# Redesigning a minibinder against a bacterial dCMP deaminase

The binder covers a surface made of the target's N-terminal tail, the helix that follows it, an exposed stretch of strand and a few neighboring residues. Aromatic and aliphatic side chains lie there among arginines and a lysine. The target is a bacterial dCMP deaminase family protein, and the binder is a 94-residue miniprotein. All structures and outcomes here are model predictions, not experimental results.

Target sequence: MRPDWDIYFMTIARAVAARSTCERAYVGAVFVRDKRILTTGFNGSPAGQPHCDEEGHLMVDGHCVRTIHAEANAIIQAALHGVSSKDATCYVTHFPCLQCTKMLINAGITRIVYDVQYRIDENALNFLKLANVEITQVSCQENLNNA

Starting binder: QRTANPDLTMPDDRYDLLLPPFVDEDVALEILEKILGEPPESPADLVSIVAVPRELHDKFIAAWDDDDDEALAEAMREIAAEAAANGSPYVFRR

Predicted starting complex, target first:
Amino acid sequence: MRPDWDIYFMTIARAVAARSTCERAYVGAVFVRDKRILTTGFNGSPAGQPHCDEEGHLMVDGHCVRTIHAEANAIIQAALHGVSSKDATCYVTHFPCLQCTKMLINAGITRIVYDVQYRIDENALNFLKLANVEITQVSCQENLNNA
Amino acid sequence: QRTANPDLTMPDDRYDLLLPPFVDEDVALEILEKILGEPPESPADLVSIVAVPRELHDKFIAAWDDDDDEALAEAMREIAAEAAANGSPYVFRR
């Protein structure tokens, strides 16, 4: 029996995450509408800039700021190619940070599906609730391989 | 292939599909070998994202939703032929 579509697209998001160029975060994002991939994004440096695995991390206040987050890159790619993300589902490997959460809301994302979390930001949850954006965790790691 | 931005584009008449680890292993090997041009190493961990025409994408979706293994395998073979002819954007190891 085939897995549901949420597991299918999360598998893609995990594969996209392998493209990330910062060892501190392997994050992948895939926007989907009507079972069609609209755009993808992974955690990577801006165009024409070195990646973390080429010139090391650019640390400011304990955080690497060299890269753009996967979710933001997906939004930017959709905009660059004239593809609307309105009413799309965002499959992202990690629970989105507060900044990415706000950007996803304004990109018209109506549903977020994530796999793992380091820490859930309470403010992010509140923004999603008020925006009527559904958020759901799917577990690709626990006993789903045998279902 | 590594880029600062994703290199996938989504024109109205083309869509990206994962060539999934969710089909029979023999079919997956056939598809990945066609895309790569050589037998894949450790194919169970490989995935590919392929830009395909809308008609082929719809055929894949219908076969998936109908739980029709033969239709799915056939759609996947057509996708692999499209990828071989036009180059697959990405093949990754999970």
């Amino acid at each position: 029996m085939r897995p549901d579509w949420d597991i299918y697209f999360m598998t893609i998001a995990r594969a996209v995450a392998a493209r990330s160029t910062c060892e501190r975060a392997y994050v992948g994002a895939v926007f989907v509408r009507d079972k069609r991939i609209l755009t993808t994004g992974f955690n990577g440096s801006p165009a024409g800039q070195p990646h973390c695995d080429e010139e090391g991390h650019l640390m400011v206040d304990g955080h690497c700021v060299r890269t753009i987050h996967a979710e933001a890159n997906a939004i930017i790619q959709a905009a660059l190619h004239g593809v609307s993300s309105k009413d799309a589902t965002c499959y992202v490997t990690h629970f989105p940070c507060l900044q990415c959460t706000k950007m996803l809301i304004n990109a018209g994302i109506t549903r977020i599906v994530y796999d793992v979390q380091y820490r859930i930001d309470e403010n992010a949850l509140n923004f999603l609730k008020l925006a009527n954006v559904e958020i759901t965790q799917v577990s690709c790691q626990e006993n789903l391989n045998n279902a | 292939q590594r880029t600062a931005n994703p290199d996938l584009t989504m024109p109205d008449d083309r869509y990206d599909l994962l060539l999934p680890p969710f089909v029979d292993e023999d079919v997956a090997l056939e598809i990945l070998e066609k895309i790569l041009g050589e037998p894949p190493e450790s194919p169970a961990d490989l995935v590919s994202i392929v830009a395909v025409p809308r008609e082929l994408h719809d055929k894949f979706i219908a076969a998936w939703d109908d739980d029709d293994d033969e239709a799915l395998a056939e759609a996947m073979r057509e996708i692999a032929a499209e990828a071989a002819a036009n180059g697959s954007p990405y093949v990754f190891r999970r």

Each round applies a set of changes to the parent sequence, meaning the best design so far, and compares the result with it.

## Round 1: R54K and D69I

If R54K and D69I go ahead, the variant is predicted to roughly match the parent sequence, which stays. Lysine at helix position 54 keeps a positive charge beside target R36, while isoleucine gives up D69's salt bridge to target R2. The pose shifts, and binder D16 gains a salt bridge to target R36 as other contacts fall away. Gains and losses may cancel.

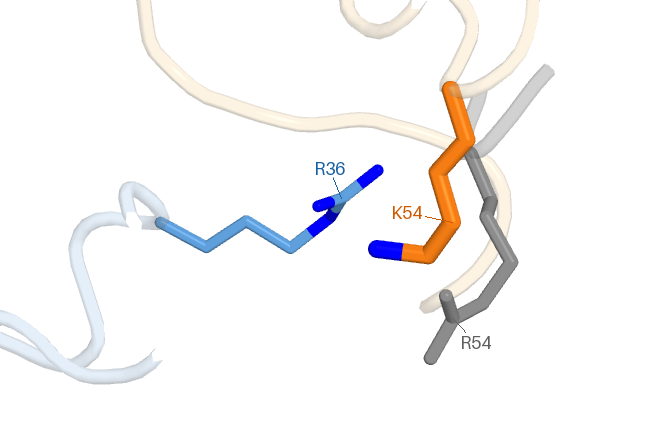
R54K near target R36, with the old side chain gray, the new one orange and target residues blue. The close-ups each come from a single predicted structure, whose polar contacts are dashed; the discussion ignores those that don't recur across predictions.

## Round 2: A4L and F22D

A quick pass on A4L and F22D suggests they hurt predicted binding, and both are dropped. Binder A4 only grazes the target loop around P46, whereas F22 rests against target P3, Y8 and T11. Added bulk at 4 or lost packing at 22 could be responsible, but the model cannot place the variant reliably.

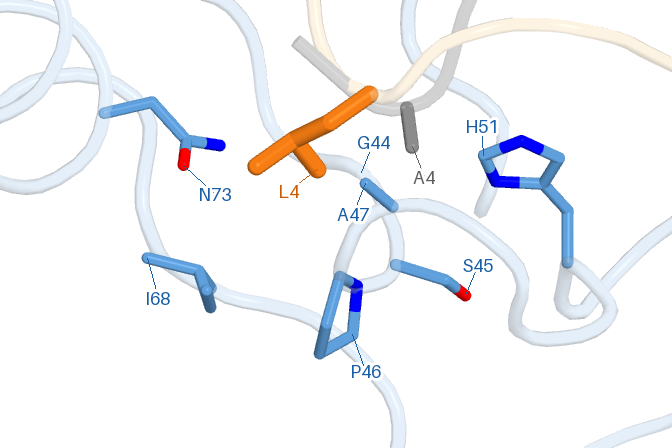
A4L with target residues including S45, P46, A47 and H51.

## Round 3: M10G, R54V and F92N

The model says M10G, R54V and F92N leave the interface about as strong as before, so the parent sequence remains. Glycine at loop position 10 still brushes target L38, and valine removes the like charge next to target R36. On a binder strand, N92 trades phenylalanine's packing against target A15 and R19 for a hydrogen bond to R19, plausibly an even exchange.

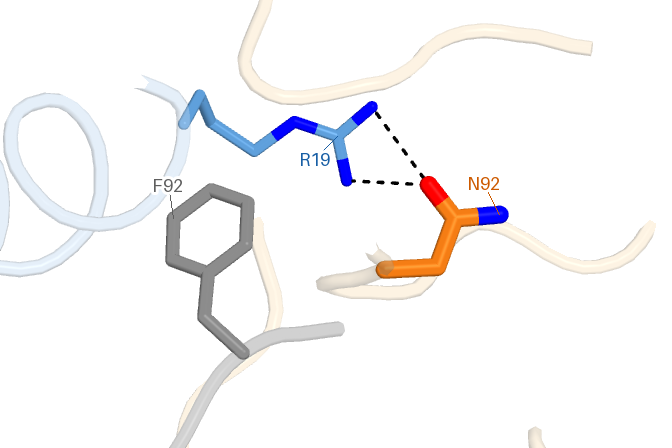
F92N and target R19, with the old binder laid onto the new pose.

## Round 4: Y15E, L18V, P21Q and D69Y

With Y15E, L18V, P21Q and D69Y, the parent sequence is predicted to be the far better binder, and it is kept. On the binder's first strand, Y15 lies against target R36 and L18 against target Y8, T11 and I12. Shrinking both may strip away useful packing. Binder P21's light touch on target T11 and D69's salt bridge are also at stake, and no dependable pose separates the effects.

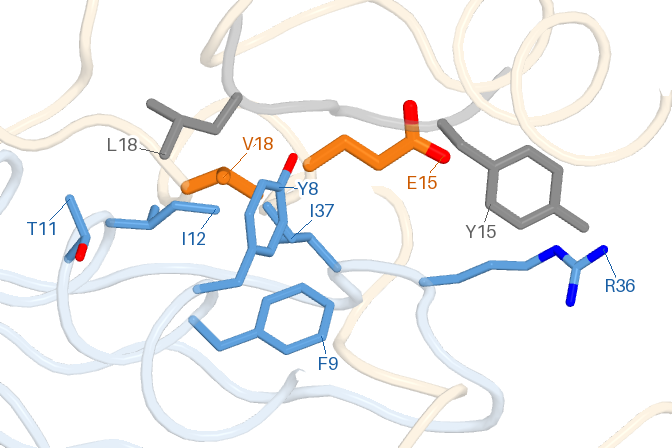
L18V and Y15E laid onto the earlier pose, with target Y8, T11, I12 and R36.

## Round 5: L8R, V47Y and F60Y

L8R, V47Y and F60Y seem to hurt predicted binding and are discarded. Binder L8 sits on target T40, V47 skims target A15, and helical F60 meets target W5 and Y8. Each nonpolar side chain becomes larger and more polar, which may suit these spots poorly, though the new arrangement is uncertain.

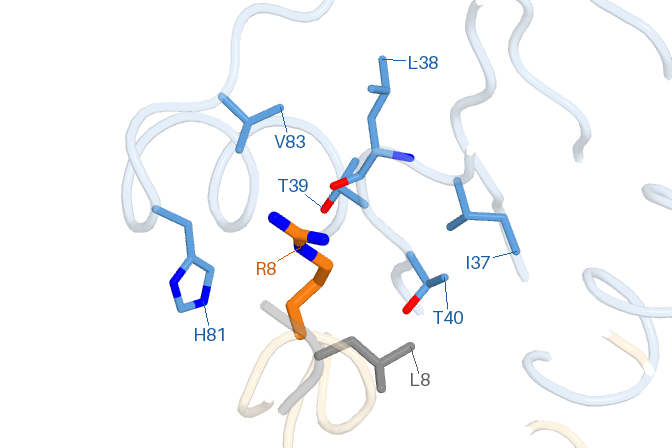
L8R with target I37, L38, T39, T40, H81 and V83.

## Round 6: L18Y and L72N

The model says L18Y and L72N weaken the interface, so neither is kept. Tyrosine may be too bulky for L18's seat on the target helix. Binder L72 has only a glancing contact with target R2, but asparagine could unsettle its helix. Without a trustworthy pose, both remain possibilities.

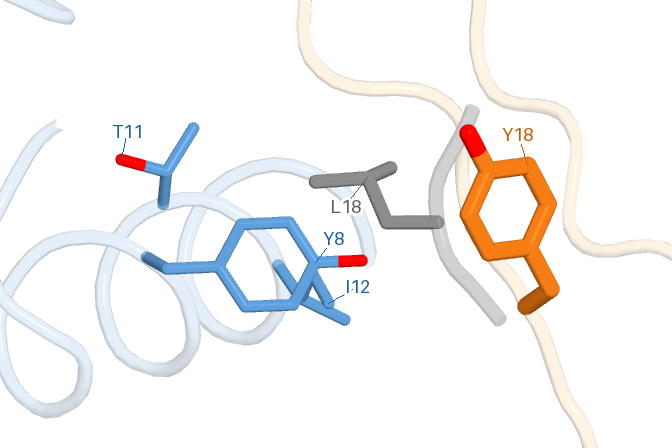
L18Y with target Y8, T11 and I12.

## Round 7: D16E and L18I

If D16E and L18I go ahead, the parent sequence is expected to bind better, so it stands. Both look conservative. However, glutamate lengthens an acidic side chain beside nonpolar target I37, and isoleucine moves leucine's branch closer to the backbone. Shape may matter as much as chemical class, although the variant finds no settled position.

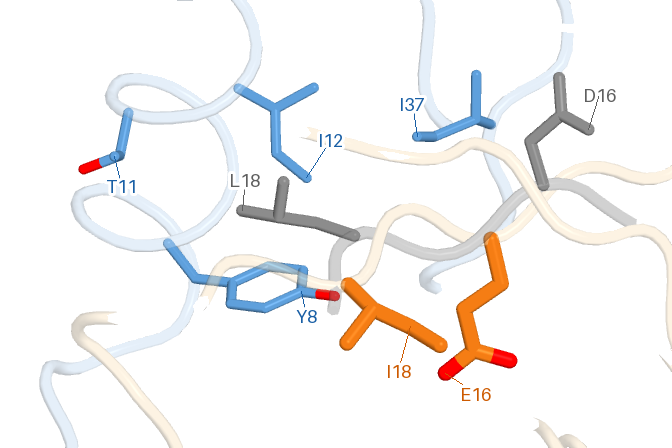
L18I and D16E with target Y8, T11, I12 and I37.

## Round 8: F22Y and L72A

F22Y and L72A appear to hurt predicted binding badly and are set aside. Tyrosine adds a hydroxyl to the ring lying against target P3, Y8 and T11, while alanine removes most of a helix side chain that may support the binder's fold. The pose is unresolved, and the parent's contacts do not explain so large a loss.

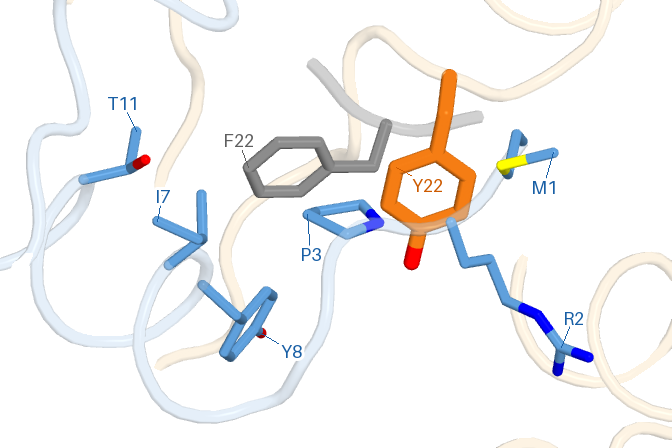
F22Y with target residues including P3, Y8 and T11.

## Round 9: D16M and W64Y

The model says D16M and W64Y strengthen the interface, and this variant becomes the parent sequence. Methionine replaces a charge with a nonpolar chain against target I37. On the binder's second helix, Y64 keeps tryptophan's packing with target R2, W5 and Y8 and adds a hydrogen bond to the backbone of target P3.

Nearby, binder D65 gains packing with target W5, and D67 gains a backbone hydrogen bond with target R2. Both changes make chemical sense, but their shares are unknown.

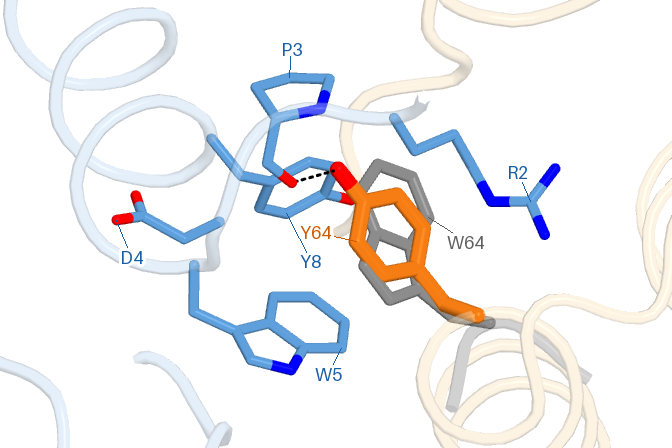
W64Y with target R2, P3, D4, W5 and Y8.

## Round 10: N5P and M16Y

With N5P and M16Y, the variant is predicted to bind about as well as the parent sequence, which is retained. Proline in the binder's opening loop gives up asparagine's hydrogen bond to target R19 and its packing on R19 and F42, and only grazes target Q77. Tyrosine takes over methionine's contact with target I37.

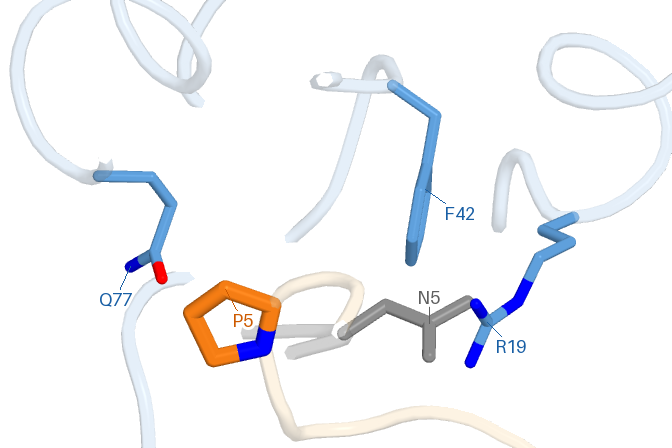
N5P with target R19, F42 and Q77.

## Round 11: N5P, P11S, M16Y and V47I

A pass on N5P, P11S, M16Y and V47I suggests they help predicted binding, and all four enter the parent sequence. Binder P5 now rests on target R19, Y16 only brushes target I37, and I47 just reaches target T11 and A15. Binder S11 makes no lasting contact, yet T9 gains a hydrogen bond to target T39, and M10 pairs its backbone with target L38 and packs against target R36.

Comparison with round 10 points to P11S, V47I or their interplay with the other two changes. Removing the proline may free the loop to lie along the target strand.

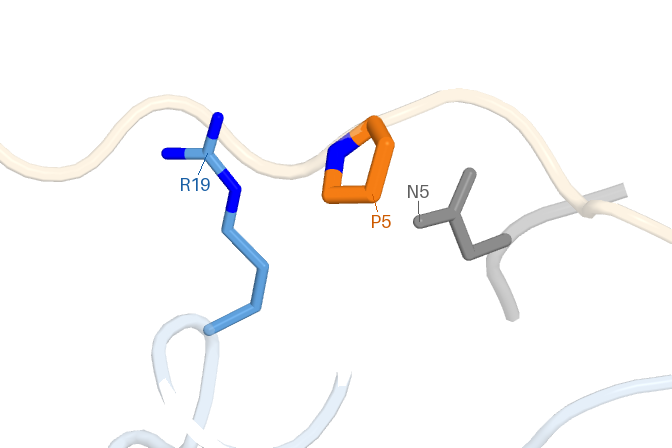
N5P and target R19, with the old binder laid onto the new pose.

## Round 12: Y15K, F22M and L72Q

The model says Y15K, F22M and L72Q greatly weaken the interface, so they are dropped. Lysine brings a positive charge to where Y15 lies against target R36. Methionine removes the ring beside target P3, Y8 and T11, and glutamine makes L72's contact with target R2 more polar. No reliable pose shows which matters most.

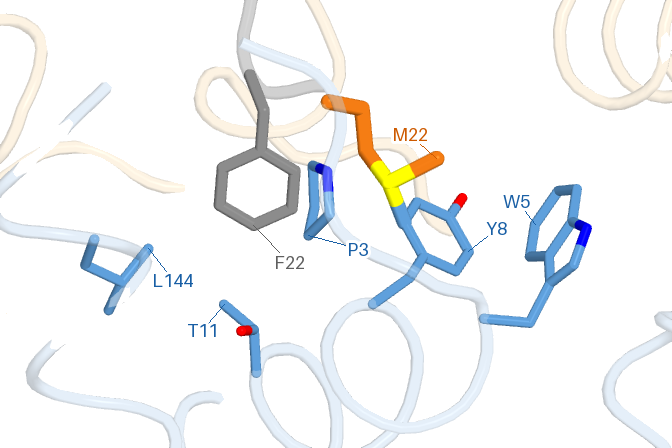
F22M with target residues including P3, Y8 and T11.

## Round 13: L8I, Y16E, D65V and D68E

If L8I, Y16E, D65V and D68E go ahead, the parent sequence is expected to be much the better binder, so it stays. Valine cannot make D65's hydrogen bond to target W5, glutamate returns a charge to the vicinity of target I37, and isoleucine reshapes the contact with target T40. Binder D68 is only marginally in touch with target R2. The variant's placement is too uncertain to assign blame.

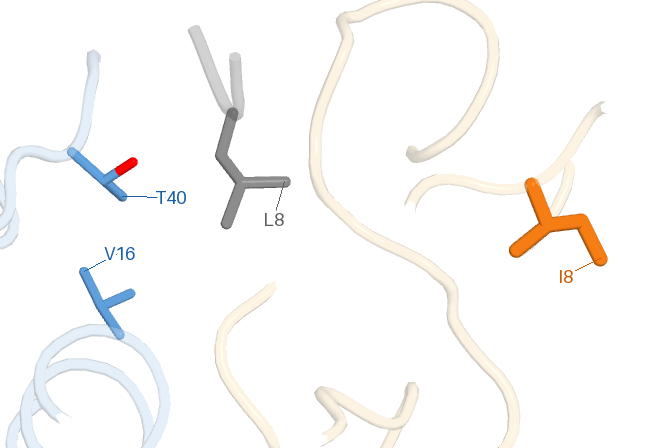
L8I laid onto the earlier pose, with target V16 and T40.

## Round 14: D7P and L17F

D7P and L17F seem to hurt predicted binding severely, and neither is kept. Binder D7 hydrogen-bonds to target H81, whereas proline loses that bond and rests on target Q77. Like leucine, F17 only skims target Y8. Binder T9 loses its bond to target T39, suggesting a disturbed loop, and P21 loses its packing with target Y8.

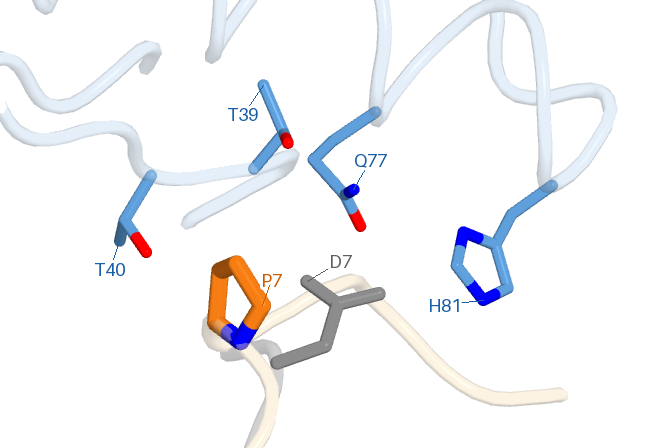
D7P with target T39, T40, Q77 and H81.

## Round 15: L8I and L18D

The model says L8I and L18D weaken the interface considerably, and the parent sequence remains. Binder I8 gains backbone hydrogen bonding with target T40, but D7 and T9 lose their bonds to target H81 and T39. Binder D18 stays against target Y8 and I12 while losing target T11. Burying a carboxylate on that nonpolar patch is probably costly, even where contact persists.

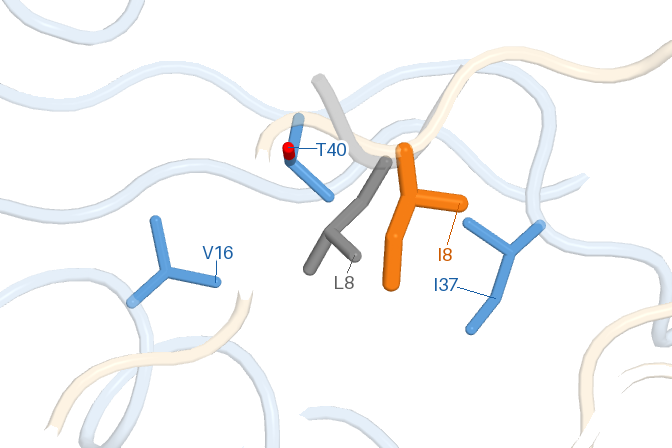
L8I with target V16, I37 and T40.

## Round 16: M10A and D67G

With M10A and D67G, the variant is predicted to outperform the parent sequence, and it takes its place. Alanine keeps the backbone pairing and packing with target L38. Glycine gives up a salt bridge to target R2 but holds it through a backbone hydrogen bond.

Binder S11 and D12 gain backbone hydrogen bonds with target R36, D7 bonds to target Q77, and binder R54 no longer sits close to target R36. Trimming methionine may let the loop settle around that arginine, though the glycine could also contribute.

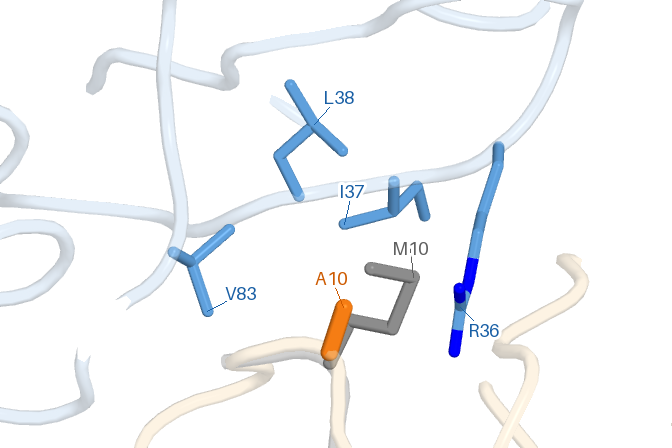
M10A with target R36, I37, L38 and V83.

## Round 17: F22E, I31V and H57F

F22E, I31V and H57F seem to help predicted binding, and all three are carried forward. Binder E22 loses phenylalanine's contact with target T11, keeps target P3, and pairs its backbone with target M1. Helical F57 exchanges histidine's hydrogen bond to the backbone of target K35 for packing against K35 and R36, whose long aliphatic stems can suit a ring. Position 31 stays off the interface.

The predicted gain comes despite binder P5, T9 and P21 losing contacts with target R19, T39 and Y8, respectively. It also shows that position 22 need not be aromatic, at least alongside these changes.

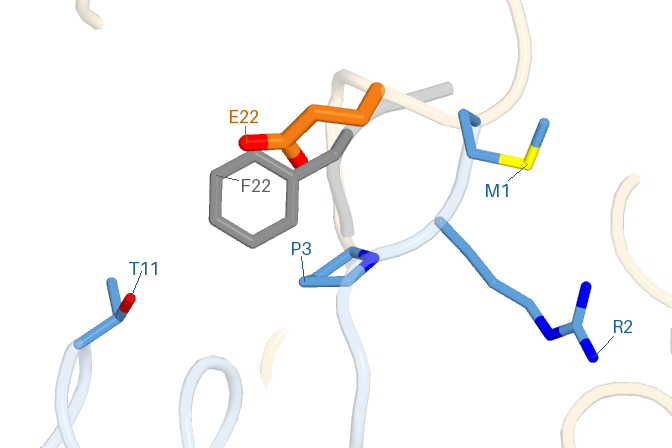
F22E with target M1, R2, P3 and T11.

## The final design

The round 17 design is the best overall, with a confidently modelled interface and far better predicted binding than the start.

Final binder: QRTAPPDLTASDDRYYLLLPPEVDEDVALEVLEKILGEPPESPADLISIVAVPRELFDKFIAAYDDGDDEALAEAMREIAAEAAANGSPYVFRR

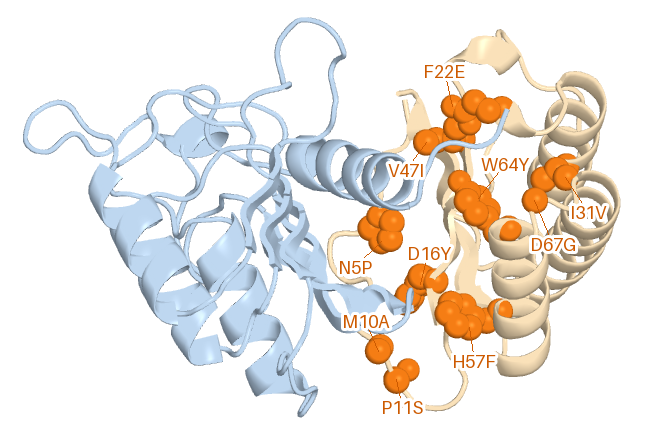
The final complex, with the target pale blue, the binder pale orange and side chains that differ from the start as orange spheres.

## What this target wants from a binder

The predictions favor nonpolar cover for target W5, Y8, T11 and I12, supplied by binder L18, I49, F60 and I61. Every variant that replaces L18 fares worse, though always with other changes. At the edge of this patch, tyrosine at binder position 64 combines packing with a bond to the target's tail, and D65 hydrogen-bonds to target W5.

Along the target strand from R36 to T40, they favor a close-fitting binder loop with backbone hydrogen bonds, leucine at 8, a small residue at 10 and serine at 11. Binder D7 offers a polar partner for target Q77 or H81. Aromatic rings at binder 15 and 57 lie against target R36, while the salt bridges from binder 67 and 69 to target R2 appear dispensable.

The predictions argue against charges at binder 8, 15, 16 and 18, proline at 7, and replacing L72. Because the changes come in groups, these preferences are inferences about single positions and are best supported in the combinations tried.